Engineer: A tryptophan on a strand of our target, a bacterial BrnT family toxin, sits in the middle of the site this nanobody faces.

The target sequence is MSGARFEWDASKDAENQRKHGVKFALAQYAFADPRRVIAEDLTHSQDEPRHYCFGEVDGGILTVRFTWRDGVIRIFGAGYWRKGKAIYERENQIQQ

The starting nanobody is EVQLVESGGGLVQAGGSLRLSCVASGITLSSDLLAWYRQPPGNERDWVATIDRGRTDYADSVKGRFTVSRDNAKNTLYLQMNSLEPEDTATYYCWDLVRGIWGQGTLVTVSS

Predicted structure:
């Protein structure tokens, strides 16, 4: 990986595959999209900042939920969700 | 073109101090998700420090000696390095995770 390191909880990865059909090993490639969009997840306290990465993976816009600690991107959720796609397209000024 | 430019590296004796600067060219540095990394000669790039929504975190090897900070008025990320050791010898890079870009690096050499 281009200098970035990724990690995740194996049980959360398995749950995400069951619920949303996305492996976290695939989700890391959203960070390789030069047009990716990073946003804050404002639903949590300040003790552990949470973020979204919206990036193109396999022809769709993947929403990836992550934290960043100890120099590592920790993925804890991912899916191809309509809201994330809309945010990505708006921020990149894509018209459909 | 958008670039991050590091400066402030050089040769310093063990026990000395340096302050590195990282300035964005063509853009404003992101307000969070900024970091310093270093690459010792012949080794992989290692994480040094992160600034993320007001939180600062440091690798164990630099805690208490290095301080990351940001000056928004100058669009600059800093790394203050004190009590330098020969093991701190490396090329130092800044990274903006939001924009997905690395700087070209500044060499720090610490002599014993």
């Amino acid at each position: 990986m281009s200098g970035a390191r990724f990690e995740w909880d194996a049980s959360k990865d398995a749950e995400n595959q069951r619920k949303h059909g996305v492996k976290f090993a695939l989700a890391q490639y959203a960070f390789a999209d030069p047009r990716r969009v990073i946003a804050e997840d404002l639903t949590h306290s300040q003790d552990e900042p949470r973020h979204y990465c919206f990036g193109e993976v396999d022809g769709g816009i993947l929403t990836v939920r992550f934290t960043w600690r100890d120099g590592v991107i920790r993925i804890f959720g991912a899916g191809y969700w309509r809201k994330g796609k809309a945010i990505y397209e708006r921020e990149n000024q894509i018209q459909q | 073109e958008v670039q991050l430019v590091e400066s402030g590296g050089g040769l310093v004796q063990a026990g000395g101090s340096l302050r590195l600067s990282c300035v964005a060219s063509g853009i404003t540095l992101s307000s969070d998700l900024l970091a310093w990394y270093r690459q010792p000669p012949g080794n992989e790039r290692d994480w040094v420090a992160t600034i993320d929504r007001g939180r600062t975190d440091y690798a164990d090897s630099v805690k208490g000696r290095f301080t990351v900070s940001r000056d928004n008025a100058k669009n600059t990320l800093y790394l203050q390095m004190n009590s330098l050791e020969p093991e701190d010898t490396a090329t130092y890079y800044c990274w903006d995770l939001v924009r997905g870009i690395w700087g070209q690096g500044t060499l720090v050499t610490v002599s014993s």

Analyst: The structures and outcomes here are all computed, and none has been tested experimentally. Numbering runs sequentially along each chain, without an antibody scheme. That tryptophan is target W68, surrounded by binder L33, A35, T50, W95 and L97. Each step makes substitutions in the template, meaning the best binder so far.

Engineer: Take L97G, in CDR3. The leucine lies against target I38, W68 and I73, with a backbone hydrogen bond to R36. What happens?

Analyst: Predicted affinity decreases sharply, and no reliable pose emerges. Glycine probably leaves that hydrophobic patch uncovered and loosens the loop.

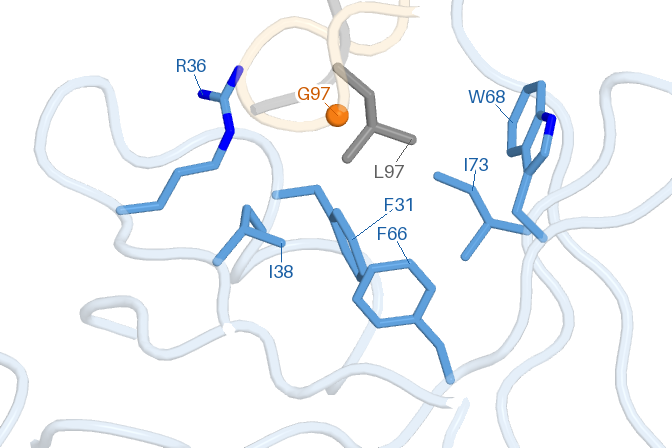
L97G near target R36, I38, W68 and I73, with the old side chain gray, the new residue orange and target residues blue. In every panel, a dashed line is a polar contact in that particular model; the description keeps to bonds found in a majority of the models.

Engineer: What about L34M, in CDR1? This leucine only grazes target W68.

Analyst: It gives a predicted loss, with the binder's placement uncertain. So little contact cannot explain that, though the leucine may support the nanobody's own fold.

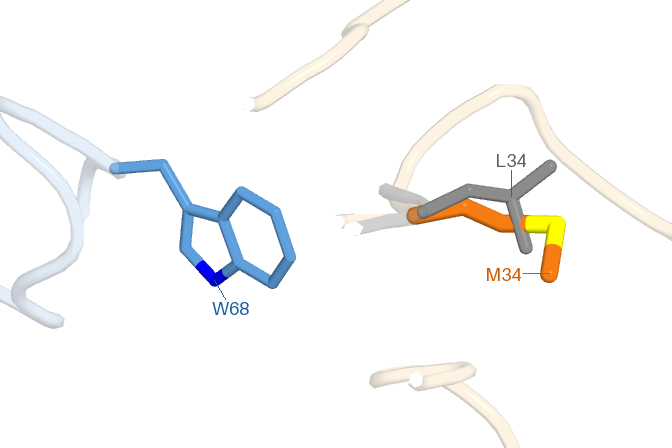
L34M, shown with target W68.

Engineer: Its neighbor L33 rests on target H51 and W68. How does L33A fare?

Analyst: Predicted affinity decreases, so the starting design remains the template. There is no dependable pose to inspect, but alanine is probably too short to cover both rings.

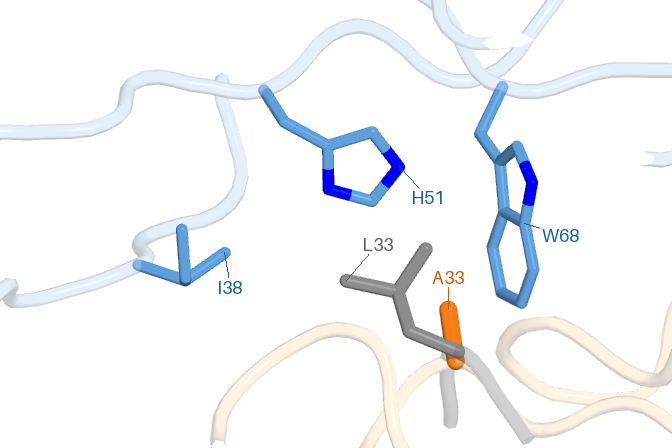
L33A beside target I38, H51 and W68.

Engineer: G100N adds a side chain in CDR3, where the glycine just brushes target R36.

Analyst: That brings a predicted gain, and G100N enters the template. The asparagine settles against target R36, plausibly filling space that glycine leaves empty.

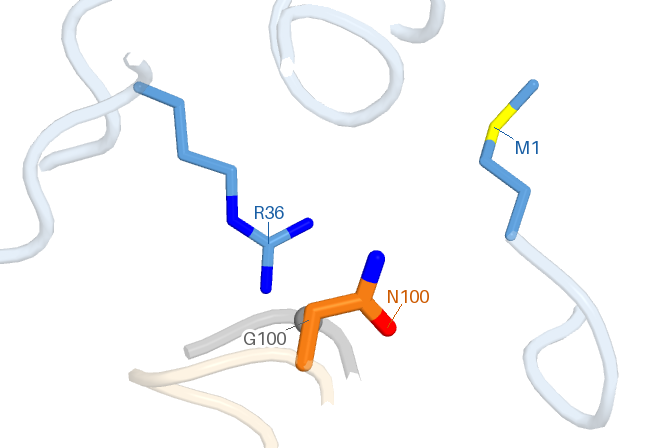
G100N with target M1 and R36.

Engineer: Now R55Y with R99N. In CDR2, R55 touches target P49 and hydrogen-bonds to the backbone of Q46. In CDR3, R99 has no lasting target contact.

Analyst: The pair produces a predicted loss. The binder adopts a different pose, with Y55 against target I38 and A39 and N99 still unengaged. Losing the R55 contacts may matter, but the two effects cannot be separated.

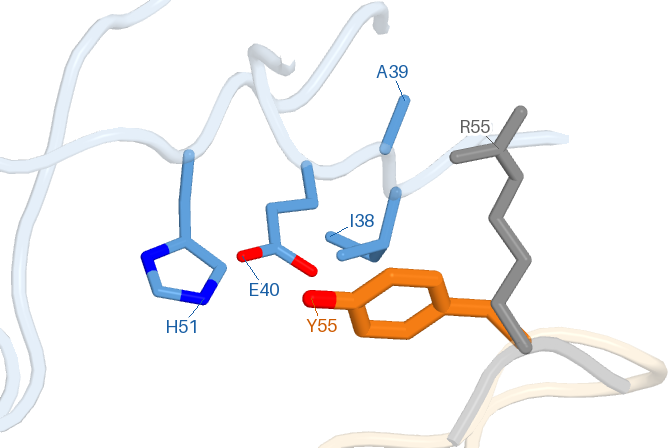
R55Y near target I38 and A39, with the old binder laid onto the new pose.

Engineer: And D52N with R53V, both in CDR2? D52 touches target P49 and hydrogen-bonds to H51, while R53 forms a salt bridge with target E40.

Analyst: Predicted affinity decreases. N52 keeps target P49, but its hydrogen bond moves to the W68 backbone. V53 touches target E40 and P49 without pairing charges, and binder R55 and D57 also lose contacts. Either substitution could be disturbing this polar network.

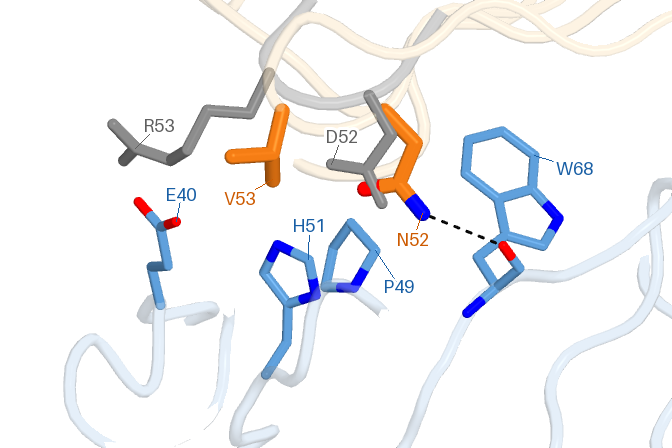
D52N and R53V among target E40, P49, H51 and W68.

Engineer: Consider L34F with A35R in CDR1. L34 hardly reaches target W68, whereas A35 sits against it.

Analyst: The predicted loss is large, and no trustworthy pose remains. Arginine may not fit where a methyl group meets the tryptophan, though phenylalanine could also strain the fold.

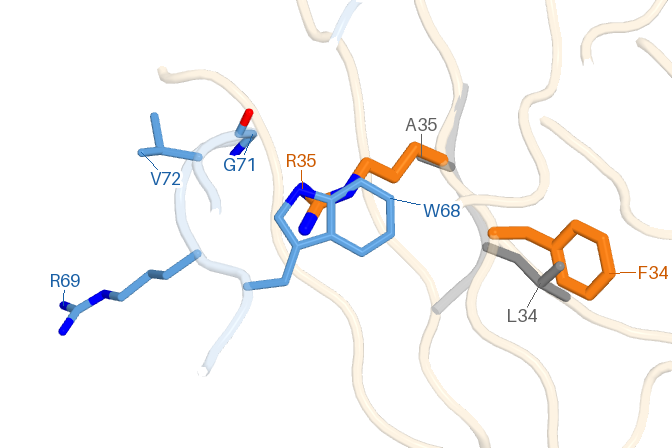
L34F and A35R laid onto the earlier design's pose, near target W68, R69 and G71.

Engineer: Suppose D52N comes with R55Y. Both original residues touch target P49, with D52 hydrogen-bonded to target H51 and R55 to the target's Q46 backbone.

Analyst: Predicted affinity decreases. Both replacements still meet P49, but the hydrogen bonds disappear, and binder L97 loses target I73. Packing alone seems not to replace those polar contacts, although neither substitution is isolated.

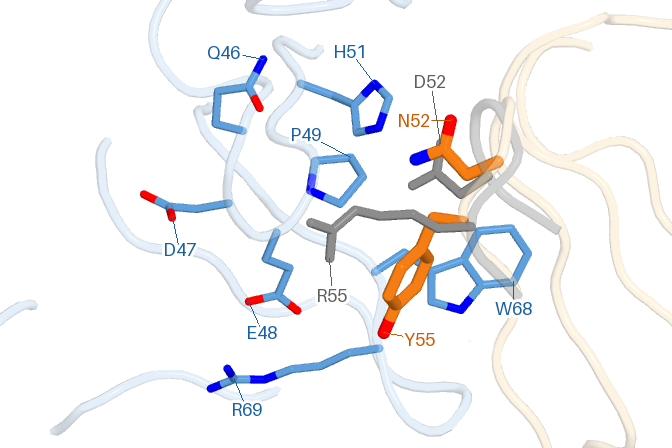
D52N and R55Y with target Q46, P49 and H51.

Engineer: What does L33S do? In this template the leucine contacts target H51, F66 and W68.

Analyst: It causes a large predicted loss, leaving the pose unresolved. Together with the alanine result, this suggests that the aromatic cluster needs hydrophobic bulk, and that a small polar group suits it especially poorly.

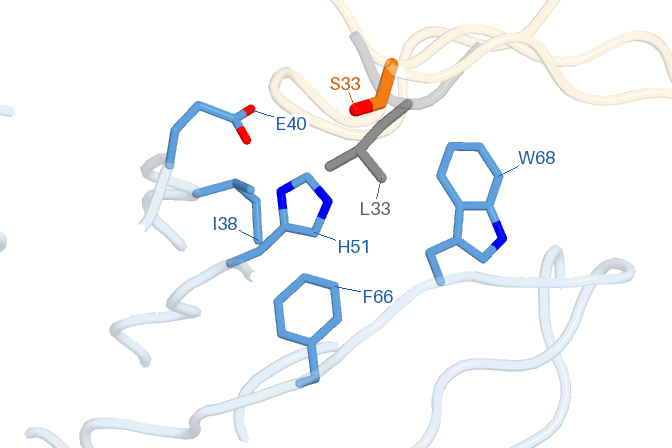
L33S facing target H51, F66 and W68.

Engineer: T50N changes a CDR2 threonine that leans on target W68.

Analyst: Predicted affinity increases, and T50N joins G100N in the template. Asparagine keeps the W68 contact and adds a hydrogen bond to the backbone of target G71. Binder R55 shifts from target P49 to R69, and binder D57 comes against R69 and D70. The amide probably helps anchor CDR2 to this target loop.

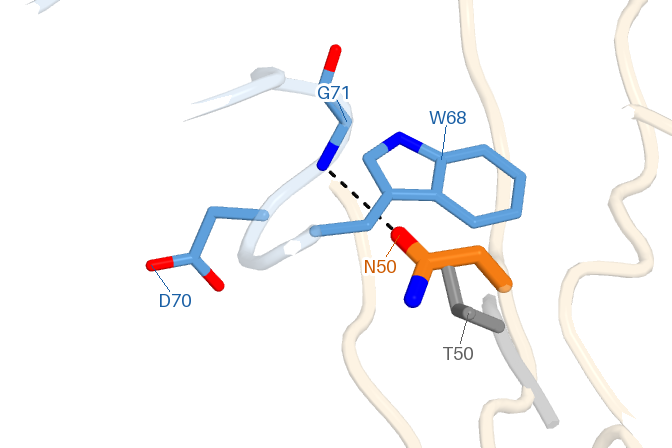
T50N beside target W68, D70 and G71.

Engineer: How about N50V, replacing that asparagine between target W68 and the G71 backbone?

Analyst: A predicted loss follows. Valine still touches W68, but its side chain cannot hydrogen-bond, and binder R55 and D57 leave target R69. New packing elsewhere against target H51, F66 and W68 apparently fails to compensate.

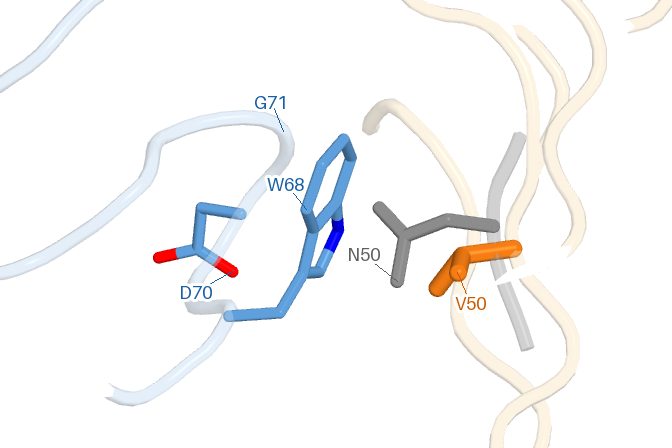
N50V with target W68, D70 and G71.

Engineer: Next is G54D with V98N. G54 in CDR2 makes no consistent target contact, and V98 in CDR3 rests on target I38.

Analyst: Predicted affinity decreases. D54 finds no partner, and N98 stays against I38. Binder L33 gains target F66, while binder W95 loses target G3. A polar amide may suit isoleucine less well than valine does, but this step cannot assign the cause.

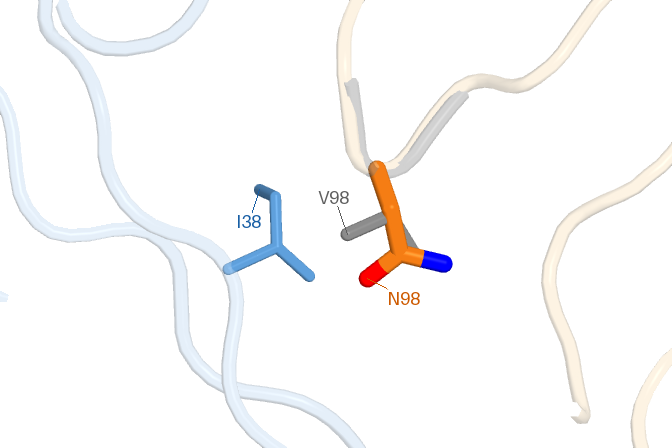
V98N next to target I38.

Engineer: And G54D with D32I? G54 has no regular partner, while D32 in CDR1 lies near target E40, another negative charge.

Analyst: This is a predicted gain, and both substitutions enter the template. Neither new residue holds a steady target contact. Binder R55 regains target P49, V98 makes a backbone hydrogen bond to target R36, N100 moves from target R36 to S2, and L97 loses target I38. Relief of repulsion from E40 is a plausible reason, but D32I never appears alone.

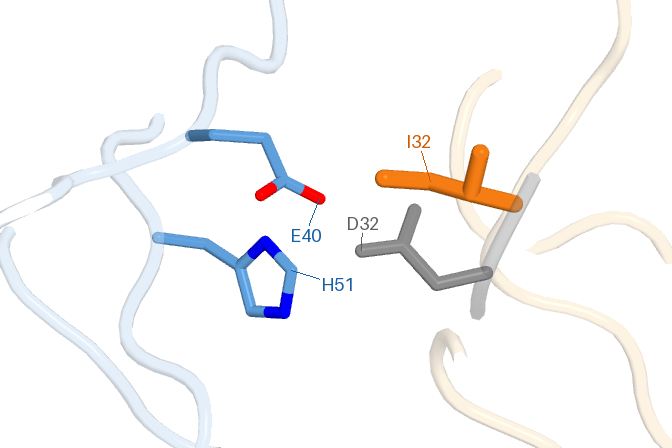
D32I near target E40 and H51.

Engineer: D52 is also near target E40, touching P49 and H51 and hydrogen-bonding to the latter. What comes of D52L?

Analyst: Predicted affinity decreases steeply, with no credible pose. Leucine removes the like charge but also the side chain's ability to hydrogen-bond, which probably matters more here.

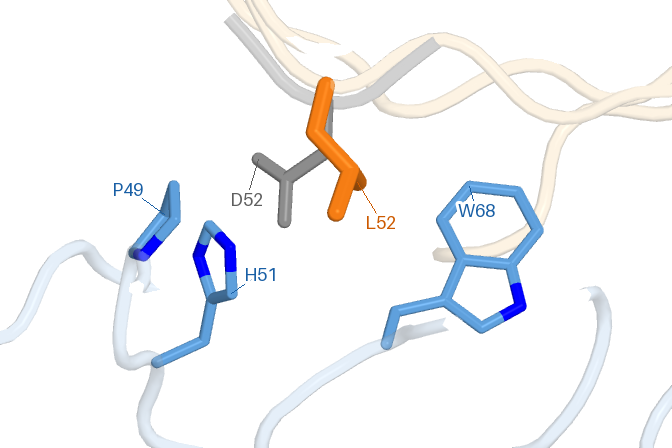
D52L laid onto the earlier design's pose, with target P49, H51 and W68.

Engineer: What about N100H, where the asparagine now touches target S2?

Analyst: There is a large predicted loss. Histidine hydrogen-bonds to S2 and contacts both it and target R36, so the local contacts do not explain the result. Binder framework residues R45 and W102 lose their hold on target M1, suggesting that the ring may displace the target's N-terminus.

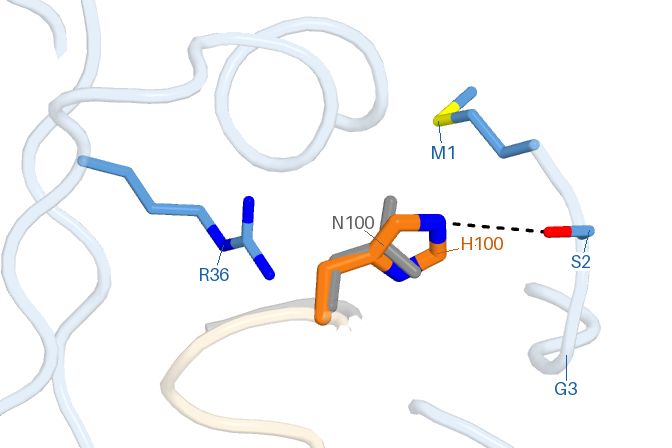
N100H among target M1, S2, G3 and R36.

Engineer: Take N50R with W95F. N50 links target W68 and G71, and W95 in CDR3 covers target G3, A4 and W68.

Analyst: Predicted affinity decreases greatly, and the binder cannot be placed reliably. Arginine may crowd W68, phenylalanine may cover too little, or both.

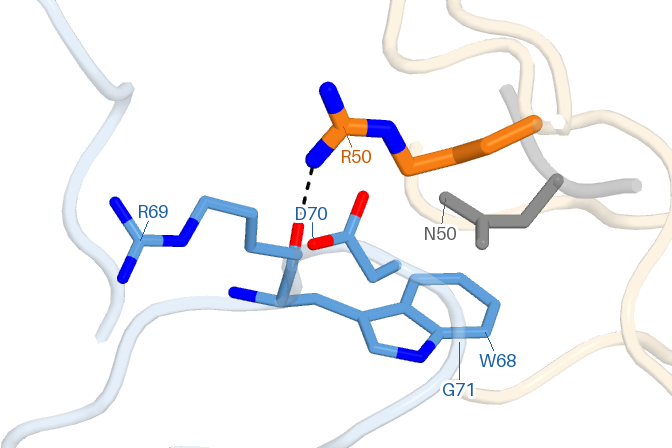
N50R near target W68, R69, D70 and G71.

Engineer: R53T replaces the arginine that touches target P49 and forms a salt bridge with E40.

Analyst: The result is a predicted loss. Threonine only skims target E40, P49 and H51. Like valine earlier, it lacks the reach and positive charge that probably make arginine useful here.

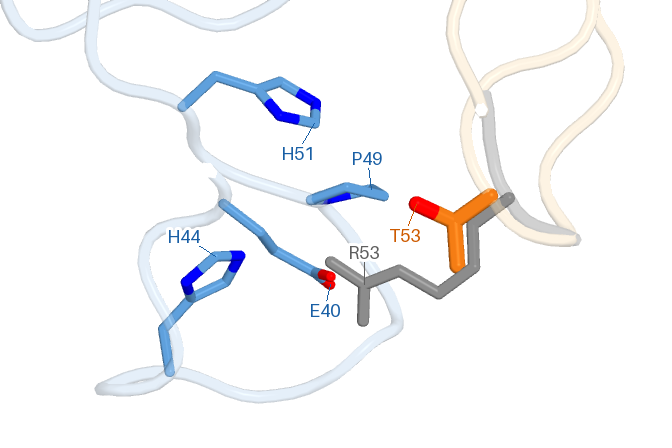
R53T with target E40, P49 and H51.

Engineer: And D52E, lengthening the aspartate that sits against target P49 and hydrogen-bonds to H51, near E40?

Analyst: The predicted loss is large. Glutamate keeps the P49 contact and the H51 hydrogen bond, but binder N50 loses its bond to target G71, and N100 swaps target S2 for R36. The extra methylene may push CDR2 out of place, so length appears to matter alongside chemistry.

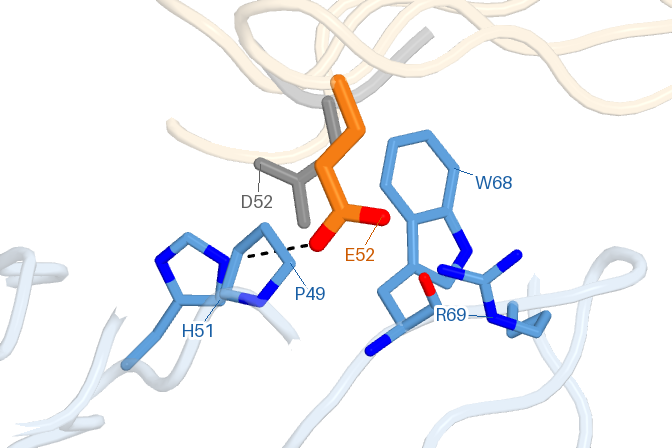
D52E beside target P49, H51, W68 and R69.

Engineer: Which design is best overall?

Analyst: The template carrying D32I, T50N, G54D and G100N, which has a large predicted gain over the start and a confidently modelled interface.

Its sequence is EVQLVESGGGLVQAGGSLRLSCVASGITLSSILLAWYRQPPGNERDWVANIDRDRTDYADSVKGRFTVSRDNAKNTLYLQMNSLEPEDTATYYCWDLVRNIWGQGTLVTVSS

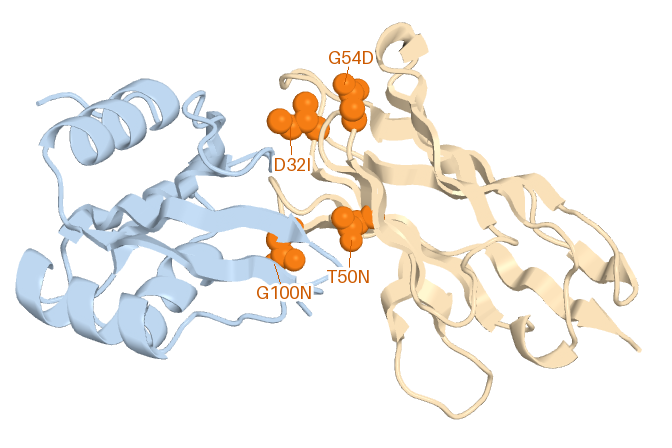
The final complex, with the target pale blue, the binder pale orange and side chains that differ from the start as orange spheres.

Engineer: So what does this target want from a binder?

Analyst: The predictions favor a hydrophobic surround for target W68 and its strand neighbors, with leucines at binder positions 33 and 97. Small A35, aromatic W95 and nonpolar V98 complete it, though their replacements come only in pairs. Framework residues Y37, R45 and W102 meet the target's N-terminus, and W47 meets target D70 and G71.

Around that core, they favor polar side chains of particular lengths: asparagine at 50 for the target's G71 backbone, aspartate at 52 for target H51, arginine at 53 for target E40, and asparagine at 100 near target S2 and R36. More tentatively, they favor keeping R55 and pairing an uncharged residue at 32 with aspartate at 54.

They argue against shrinking the core leucines, replacing L34, crowding target W68 with arginine, putting leucine or glutamate at 52, or putting histidine at 100. An added local contact can still accompany a predicted loss when contacts elsewhere slip.